Researcher: The target is superoxide dismutase: MAETKLYVLEKLPYDLSALAPAISEQQLTLHYTKHHQAYVTGANAILEKLAKARRENTDLDMKATLKELSFHVGGYRLHALFWENLAPAGNGGGGEPQGALLKAINAEFGSSARFKKEFTQAALSTEGSGWAVLTYCMKTNRLLIMQIEKHNVNVIPGYRILMALDVWEHAYYLDYKNDRAKFIESFWTIVNWDEVNRRLVSHLKP

The starting nanobody, numbered sequentially along its chain, is: DVQLQESGGGLVQAGGSLRLSCAASGSIDGISIMGWWRQAPGKEREFVARIFSDGSTTLADSVKGRFTISIDSAENTLALQMNRLKPEDTAVYYCFAYKGRHYWGQGTQVTVSS

Computed backbone of the complex, before any changes:
């Protein structure tokens, strides 16, 4: 049997203080070292449980096991994408979409301003724990905004995430309390548009 | 598109006060956040204070209780009142405004001597 392949929490692309004030050092530290790490740890525990059952030819409750796996792997991957599409305000973060991304946004939404308005409304209206995401599908060649519930509900097949915004309360409550709107206003000041564009371009050239 | 001009910097003794101003002009409708960052010699630029369009504010922990940020909407002027200044506050202070992207002033020097 092959050795179990496990996930590793990737290093942040910046220092823990680098996203302040949009995301405080305390908030980023807790979010990365506790929440993101817990999803990695939980996903790996399930992968090890699956590997053990395969070695021993024993049964698991597959419905419950796969539901939990999807949640933890989703949490792991969404947080990694989220950190990567952020950068320090005024030093890679903020600004406007450019290049292929701007062309695609204009084609789908009419303008960058309209896209930001729709994305903001999606983030504000996300019920409970979830994410607002911008996605792209090669097959349909279009962009869609989606609201992901938890980490693994309302994910559309074939649509790949270009930009993620975490709107779980754990993502902003320390800095903004109940004011999700101010968190979203601050998010725009730290968006790494170069990374979002890079993701799109990687999908345009299969 | 948005032009920012800082003023009010200078040399002050420790324990003293200064008031920085930042005049905003150009296409200023739709600015959602304004604020101040600073850069000390040999250090990276660090956040000082910001104000949202609804008047709510955030201050860096290092300046809480000593600095106050405000905006005069009639004059389109952002202010930073700096009290009980310390040598560690010595830096170039930059005004910023966010309207779909960041706009920066040229900076104003604040020097706090002991």
């Amino acid at each position: 049997m092959a050795e179990t392949k496990l996930y590793v929490l990737e290093k942040l692309p910046y220092d823990l203080s680098a996203l302040a004030p949009a995301i405080s050092e305390q908030q980023l530290t807790l979010h990365y070292t506790k929440h993101h790490q817990a999803y990695v740890t939980g996903a790996n525990a399930i992968l090890e449980k699956l590997a053990k059952a395969r070695r021993e030819n024993t049964d698991l409750d597959m419905k419950a096991t796969l539901k939990e796996l999807s949640f933890h792997v989703g949490g792991y991957r969404l947080h990694a994408l989220f950190w990567e599409n952020l950068a320090p305000a005024g030093n890679g973060g903020g600004g406007e979409p450019q290049g292929a991304l701007l062309k695609a946004i204009n084609a789908e939404f009419g303008s960058s301003a309209r896209f930001k308005k729709e994305f903001t409304q999606a983030a504000l209206s996300t019920e409970g724990s979830g994410w607002a995401v911008l996605t792209y599908c090669m097959k349909t060649n279009r962009l869609l905004i989606m609201q992901i519930e938890k980490h693994n509900v309302n994910v559309i097949p074939g649509y790949r995430i270009l930009m993620a915004l975490d709107v779980w309360e754990h993502a902003y409550y320390l800095d903004y309390k109940n004011d999700r709107a101010k968190f979203i206003e601050s998010f725009w000041t730290i968006v790494n548009w170069d990374e979002v564009n890079r993701r799109l371009v990687s999908h345009l050239k299969p | 598109d948005v032009q920012l001009q800082e003023s009010g910097g200078g040399l002050v003794q420790a324990g003293g006060s200064l008031r920085l101003s930042c005049a905003a002009s150009g296409s200023i409708d739709g600015i959602s956040i304004m604020g101040w960052w600073r850069q000390a010699p040999g250090k990276e630029r660090e956040f000082v204070a910001r104000i949202f369009s609804d008047g709510s504010t955030t201050l860096a922990d290092s300046v809480k209780g000593r600095f106050t940020i405000s905006i005069d909407s009639a004059e389109n002027t952002l202010a930073l009142q700096m009290n009980r200044l310390k040598p560690e506050d010595t830096a170039v202070y930059y005004c910023f405004a966010y309207k779909g992207r960041h706009y920066w002033g040229q900076g104003t020097q604040v020097t706090v001597s002991s």

Modeller: Every structure and outcome here comes from a structure prediction model, and none has been tested experimentally.

Researcher: What does p.Phe52Asn/p.Tyr98His do?

Modeller: It is expected to reduce affinity. In CDR2, Phe52 lies against the target's Lys182 and Glu185. In CDR3, Tyr98 packs on the target's Trp188 and Thr189 and hydrogen-bonds to the Trp188 backbone. The mutant has no reliable pose. Smaller, more polar side chains may cover these helical patches poorly, but neither mutation can be blamed individually.

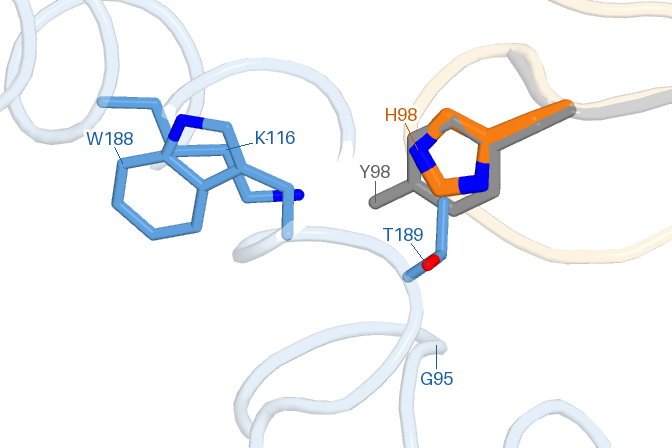
p.Tyr98His overlaid on the parent's pose, with the old side chain gray, the new one orange, and target Lys116, Trp188 and Thr189 blue. Here and below, any dashes link polar atoms that lie close in one sampled model; the description keeps to bonds found in a majority of the models.

Researcher: And p.Arg50Tyr, in CDR2?

Modeller: Predicted binding is weaker. Arg50 rests on the target's Pro21 and hydrogen-bonds to its backbone, as well as to Tyr176 and Ser186. With tyrosine, the model cannot place the nanobody confidently. A rigid ring may not fit where a flexible chain does.

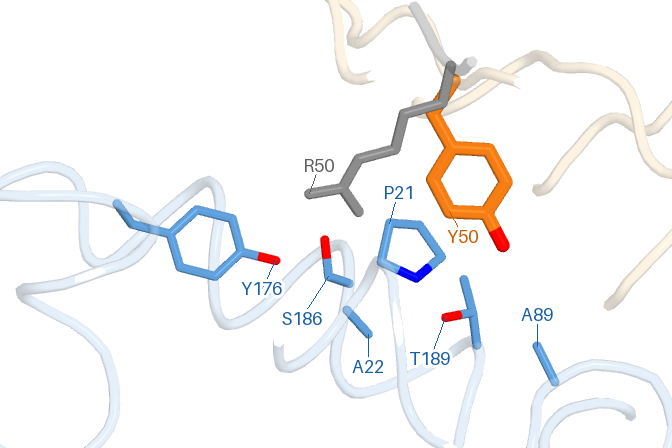
p.Arg50Tyr near target Pro21, Tyr176 and Ser186.

Researcher: What about p.Arg50Gln?

Modeller: It is predicted to be harmless, though no better, so Arg50 stays. Glutamine keeps the packing on target Pro21 but loses the hydrogen bonds. That suggests a slender side chain matters more here than those bonds or the charge.

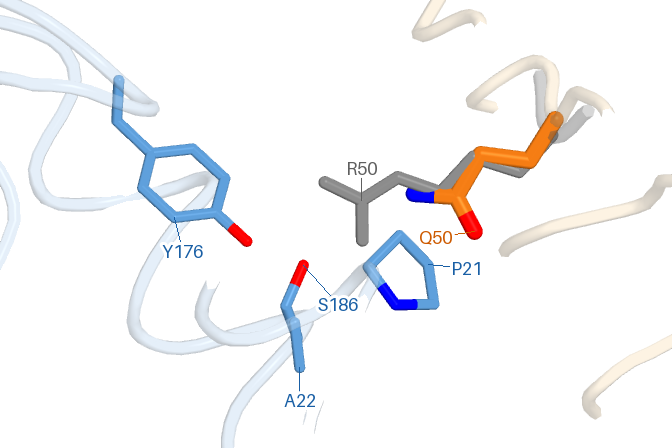
p.Arg50Gln with target Pro21, Tyr176 and Ser186.

Researcher: How does p.Gly100Ile fare in CDR3?

Modeller: This mutant is less likely to bind, by the model. The Gly100 backbone hydrogen-bonds to the target's Lys116, whereas isoleucine yields no dependable pose. A branched, hydrophobic side chain may strain the loop or suit its charged surroundings poorly.

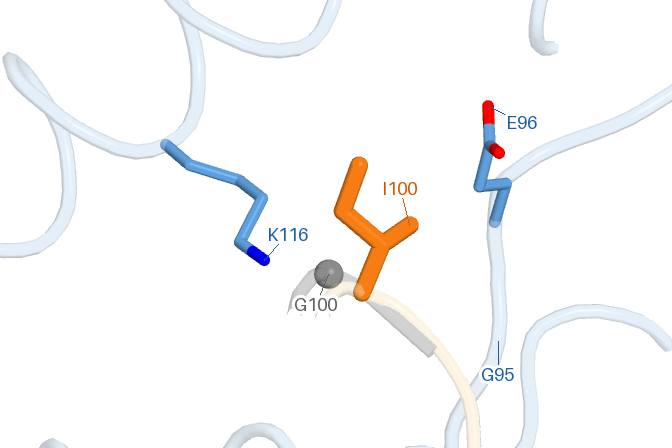
p.Gly100Ile beside target Gly95, Glu96 and Lys116.

Researcher: What happens with p.Tyr98Phe?

Modeller: It is expected to enhance affinity, and this mutant becomes the parent sequence. Phenylalanine gives up the hydrogen bond to the target's Trp188 backbone but still packs on Trp188 and Thr189. The ring appears to be what counts, and removing the hydroxyl may lower the cost of burying it.

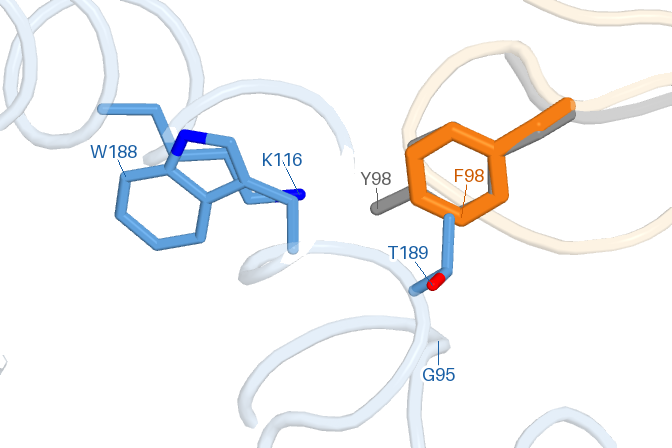
p.Tyr98Phe with target Trp188 and Thr189.

Researcher: What about p.Thr58Tyr, in CDR2?

Modeller: The mutant is predicted to bind more weakly. Thr58 only grazes target Pro21, while tyrosine packs on target Tyr176. The nanobody's Arg50 gains a hydrogen bond to the Pro21 backbone, and its Ile33 loses packing on target Glu185. These contacts do not clearly explain the decline.

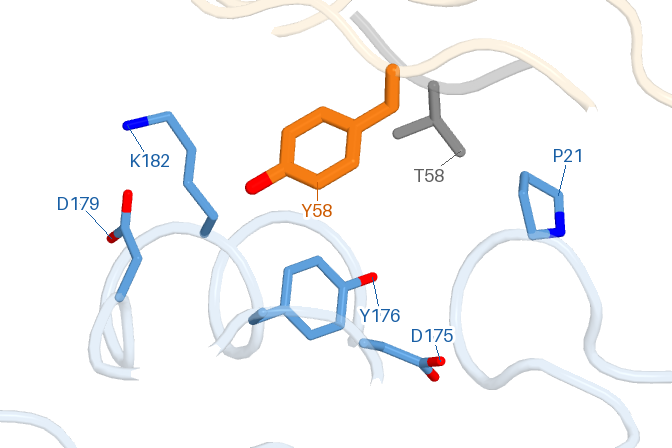
p.Thr58Tyr near target Pro21 and Tyr176.

Researcher: And p.Phe98Arg?

Modeller: Predicted binding is much weaker. Phe98 packs on the target's Trp188 and Thr189, and with arginine no trustworthy pose emerges. A flexible, charged side chain probably cannot substitute for the nonpolar ring.

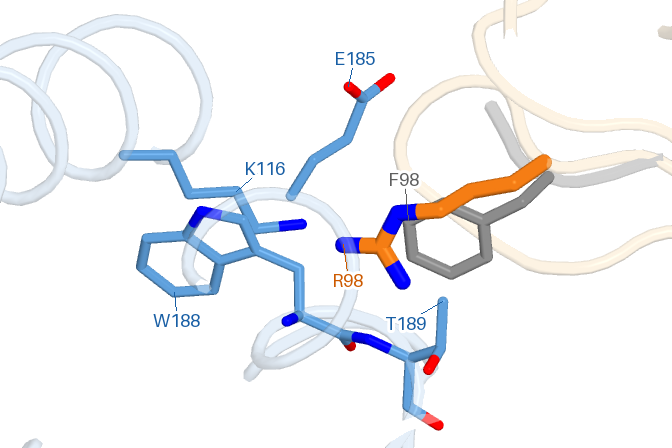
p.Phe98Arg overlaid on the parent's pose, with target Glu185, Trp188 and Thr189.

Researcher: How does p.Gly100Asn compare?

Modeller: It is predicted to be helpful and joins the parent sequence. In place of glycine's backbone bond to target Lys116, asparagine packs on target Glu96 and hydrogen-bonds to it. So glycine is not required, and a small amide seems to suit this acidic neighbour as isoleucine does not. The Arg50 and Ile33 changes seen with p.Thr58Tyr recur, so they are unlikely to decide either outcome.

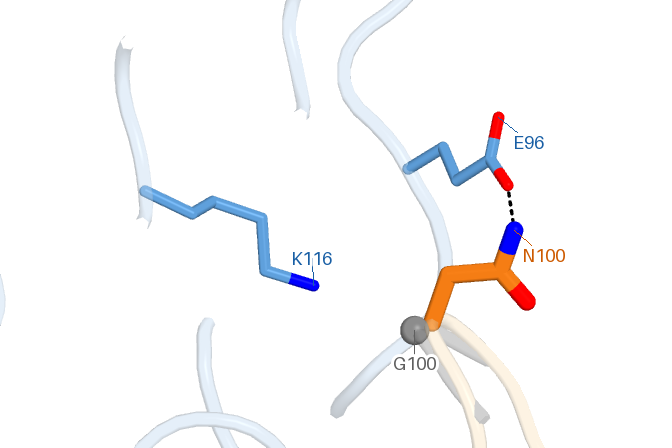
p.Gly100Asn with target Glu96 and Lys116.

Researcher: What does p.Ser32Ala/p.Thr58His do?

Modeller: This mutant is more likely to bind, by the model, and both mutations enter the parent sequence. Ser32, in CDR1, brushes target Glu185, while alanine makes no consistent contact. Neither threonine nor histidine at position 58 holds a steady contact in this comparison. The contacts leave the gain unexplained, and the credit cannot be divided.

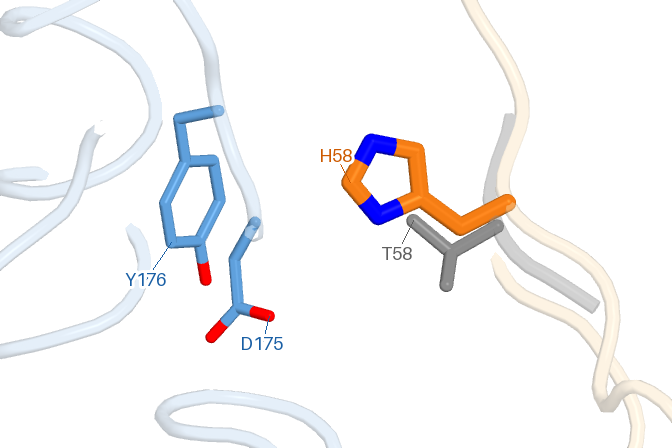
p.Thr58His near target Asp175 and Tyr176.

Researcher: And p.Asp54Thr/p.Lys99His?

Modeller: The pair is expected to reduce affinity sharply. Asp54, in CDR2, forms a salt bridge with target Lys182, although it also sits near the like-charged Asp179. Lys99, in CDR3, lightly touches target Lys116. The mutant cannot be positioned with confidence. Losing the salt bridge is a plausible cause, but either mutation could be responsible.

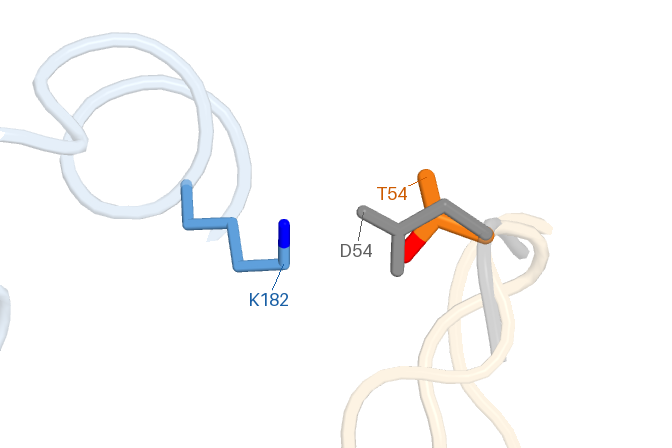
p.Asp54Thr overlaid on the parent's pose, with target Lys182.

Researcher: What about p.Phe98Trp/p.Arg101Gln, both in CDR3?

Modeller: Together they are predicted to be harmful. Tryptophan keeps the packing on target Trp188 and Thr189, reaches Gly94 and hydrogen-bonds to Glu185, which the nanobody's Ala32 now also packs on. However, Gln101 only skims target Gly95, where arginine packs, and the nanobody's Asn100 loses its hydrogen bond and packing with target Glu96. Those losses may outweigh the additions, though the two mutations' effects are inseparable here.

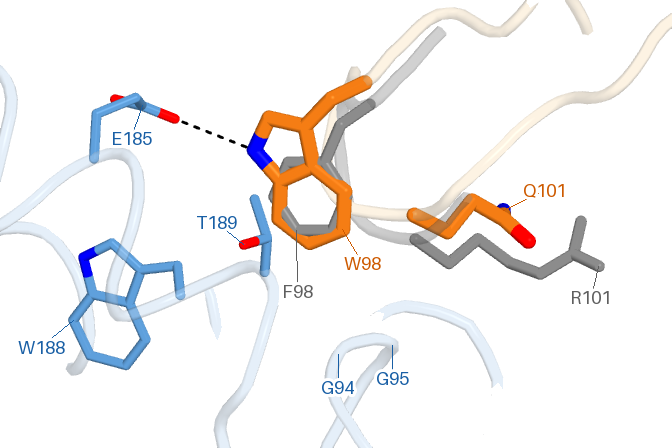
p.Phe98Trp/p.Arg101Gln with target Gly94, Gly95, Glu185, Trp188 and Thr189.

Researcher: How does p.Phe98Arg fare in the current parent sequence?

Modeller: It is again predicted to bind far more weakly, with no reliable pose. The intervening mutations evidently do not make up for losing the ring against target Trp188 and Thr189.

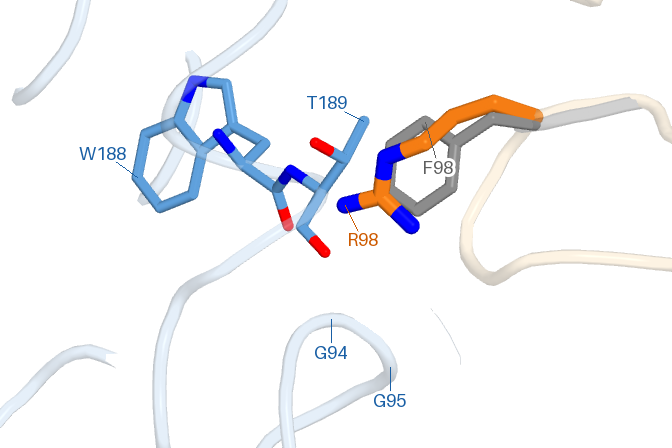
p.Phe98Arg overlaid on the parent's pose, with target Gly94, Trp188 and Thr189.

Researcher: What happens with p.His102Phe, in CDR3?

Modeller: Predicted binding is stronger, and the parent sequence takes on this mutation. Histidine packs on the target's Ala89, Gly90 and Thr189. Phenylalanine keeps those contacts and extends to Gly94, which the nanobody's Phe98 now also meets. Glycines leave the target's backbone exposed, so this loop probably offers a good resting place for a flat, nonpolar ring.

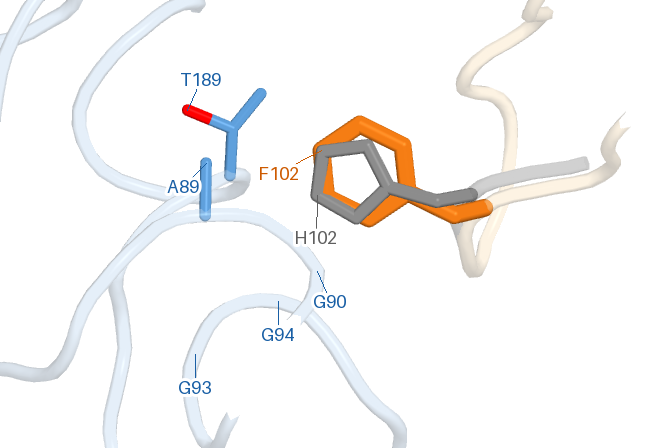
p.His102Phe with target Ala89, Gly90, Gly94 and Thr189.

Researcher: And p.Phe102Pro?

Modeller: That mutant is far less likely to bind, by the model, and has no convincing pose. Proline removes the aromatic surface lying on target Ala89, Gly90, Gly94 and Thr189. Its constrained backbone may also distort CDR3.

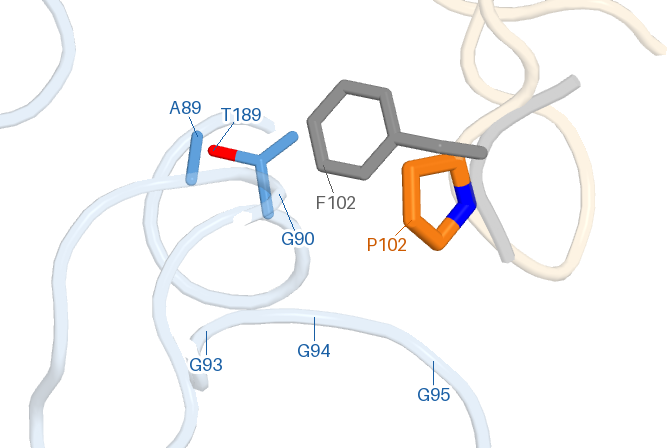
p.Phe102Pro near target Ala89, Gly90, Gly94 and Thr189.

Researcher: What does p.Arg101Tyr do?

Modeller: It is expected to reduce affinity. Arginine packs on target Glu96, while tyrosine packs on Gly95 and Glu96 and hydrogen-bonds to Gln98. The nanobody's Asn100 also gains hydrogen bonds to target Lys116 and the Gly95 backbone. But its Ser56 loses a hydrogen bond to target Lys182, Phe98 leaves target Gly94, and Asp54 is no longer near target Asp179. The nanobody may be shifting, with local gains paid for elsewhere. Losing a positive charge beside Glu96 could also matter.

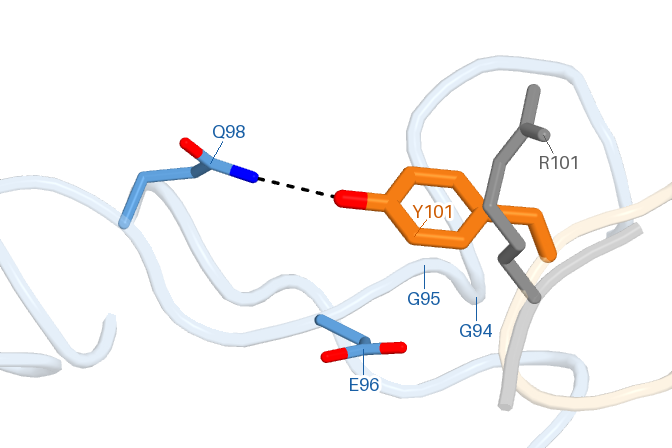
p.Arg101Tyr with target Gly95, Glu96 and Gln98.

Researcher: How about p.Ile33Gly, in CDR1?

Modeller: It is predicted to be very harmful. Ile33 makes only glancing contact with target Glu185, Ser186 and Thr189, yet glycine leaves no credible pose. Such light contacts hardly explain this. Isoleucine may instead support the nanobody's binding loops.

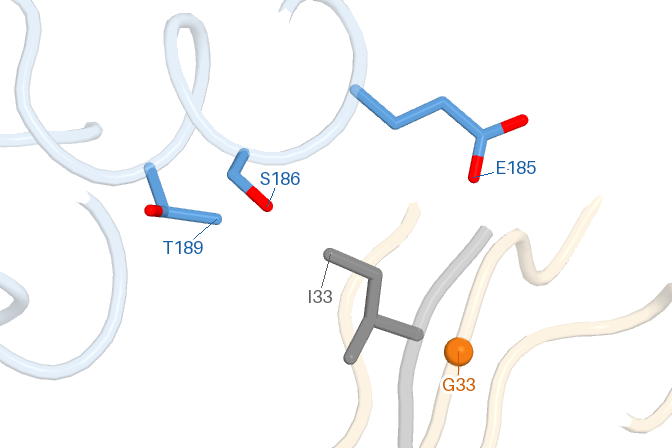
p.Ile33Gly overlaid on the parent's pose, with target Glu185, Ser186 and Thr189.

Researcher: And p.Arg50Tyr in the current parent sequence?

Modeller: Predicted binding is much weaker, and the pose is again uncertain. Arginine here packs on target Pro21 and hydrogen-bonds to its backbone, Tyr176 and Ser186. Since glutamine is tolerated earlier without those bonds, the ring's shape is the likelier problem.

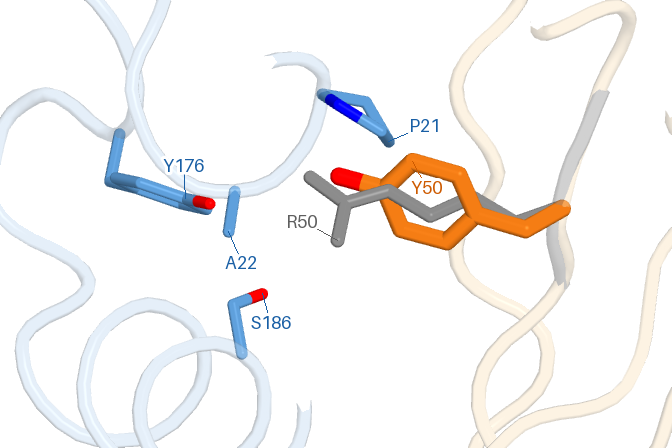
p.Arg50Tyr overlaid on the parent's pose, with target Pro21, Tyr176 and Ser186.

Researcher: Which design is best overall?

Modeller: The one carrying p.Ser32Ala/p.Thr58His/p.Tyr98Phe/p.Gly100Asn/p.His102Phe. It is predicted to bind far more tightly than the starting nanobody, with a confidently modelled interface.

Its sequence is: DVQLQESGGGLVQAGGSLRLSCAASGSIDGIAIMGWWRQAPGKEREFVARIFSDGSTHLADSVKGRFTISIDSAENTLALQMNRLKPEDTAVYYCFAFKNRFYWGQGTQVTVSS

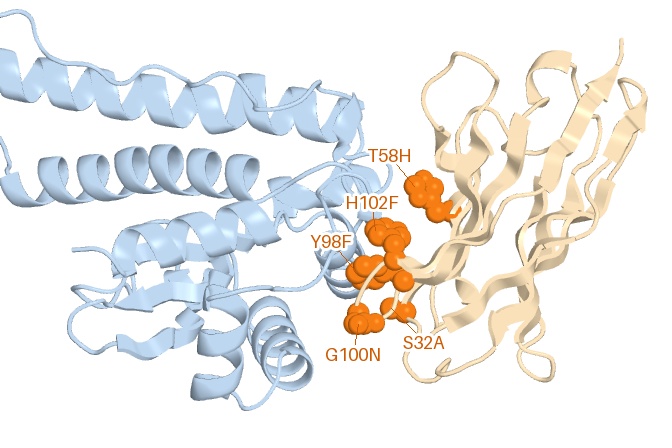
The whole final complex, with the target pale blue, the nanobody pale orange, and side chains that differ from the start as orange spheres.

Researcher: What does this target want from a binder?

Modeller: The predictions favor phenylalanine at nanobody positions 98 and 102, covering the target's Trp188, Thr189 and the glycine-rich loop from Ala89 to Gly94. They favor a small amide at 100 and retaining Arg101, both against target Glu96.

Target Pro21 is covered by the nanobody's framework residues Trp37 and Phe47, by His58, and by position 50, which suits a slender, polar arginine or glutamine. Framework Arg45 hydrogen-bonds to the target's Ala89 backbone. The nanobody's Phe52, Asp54 and Ser56 meet target Lys182, and the Lys99 backbone bonds to target Lys116. These seem worth keeping, although none is changed on its own.

The predictions disfavor tyrosine at 50, 58 or 101, arginine at 98, isoleucine at 100, proline at 102 and glycine at 33. Extra contacts alone do not reliably improve predicted binding, especially when existing ones are lost.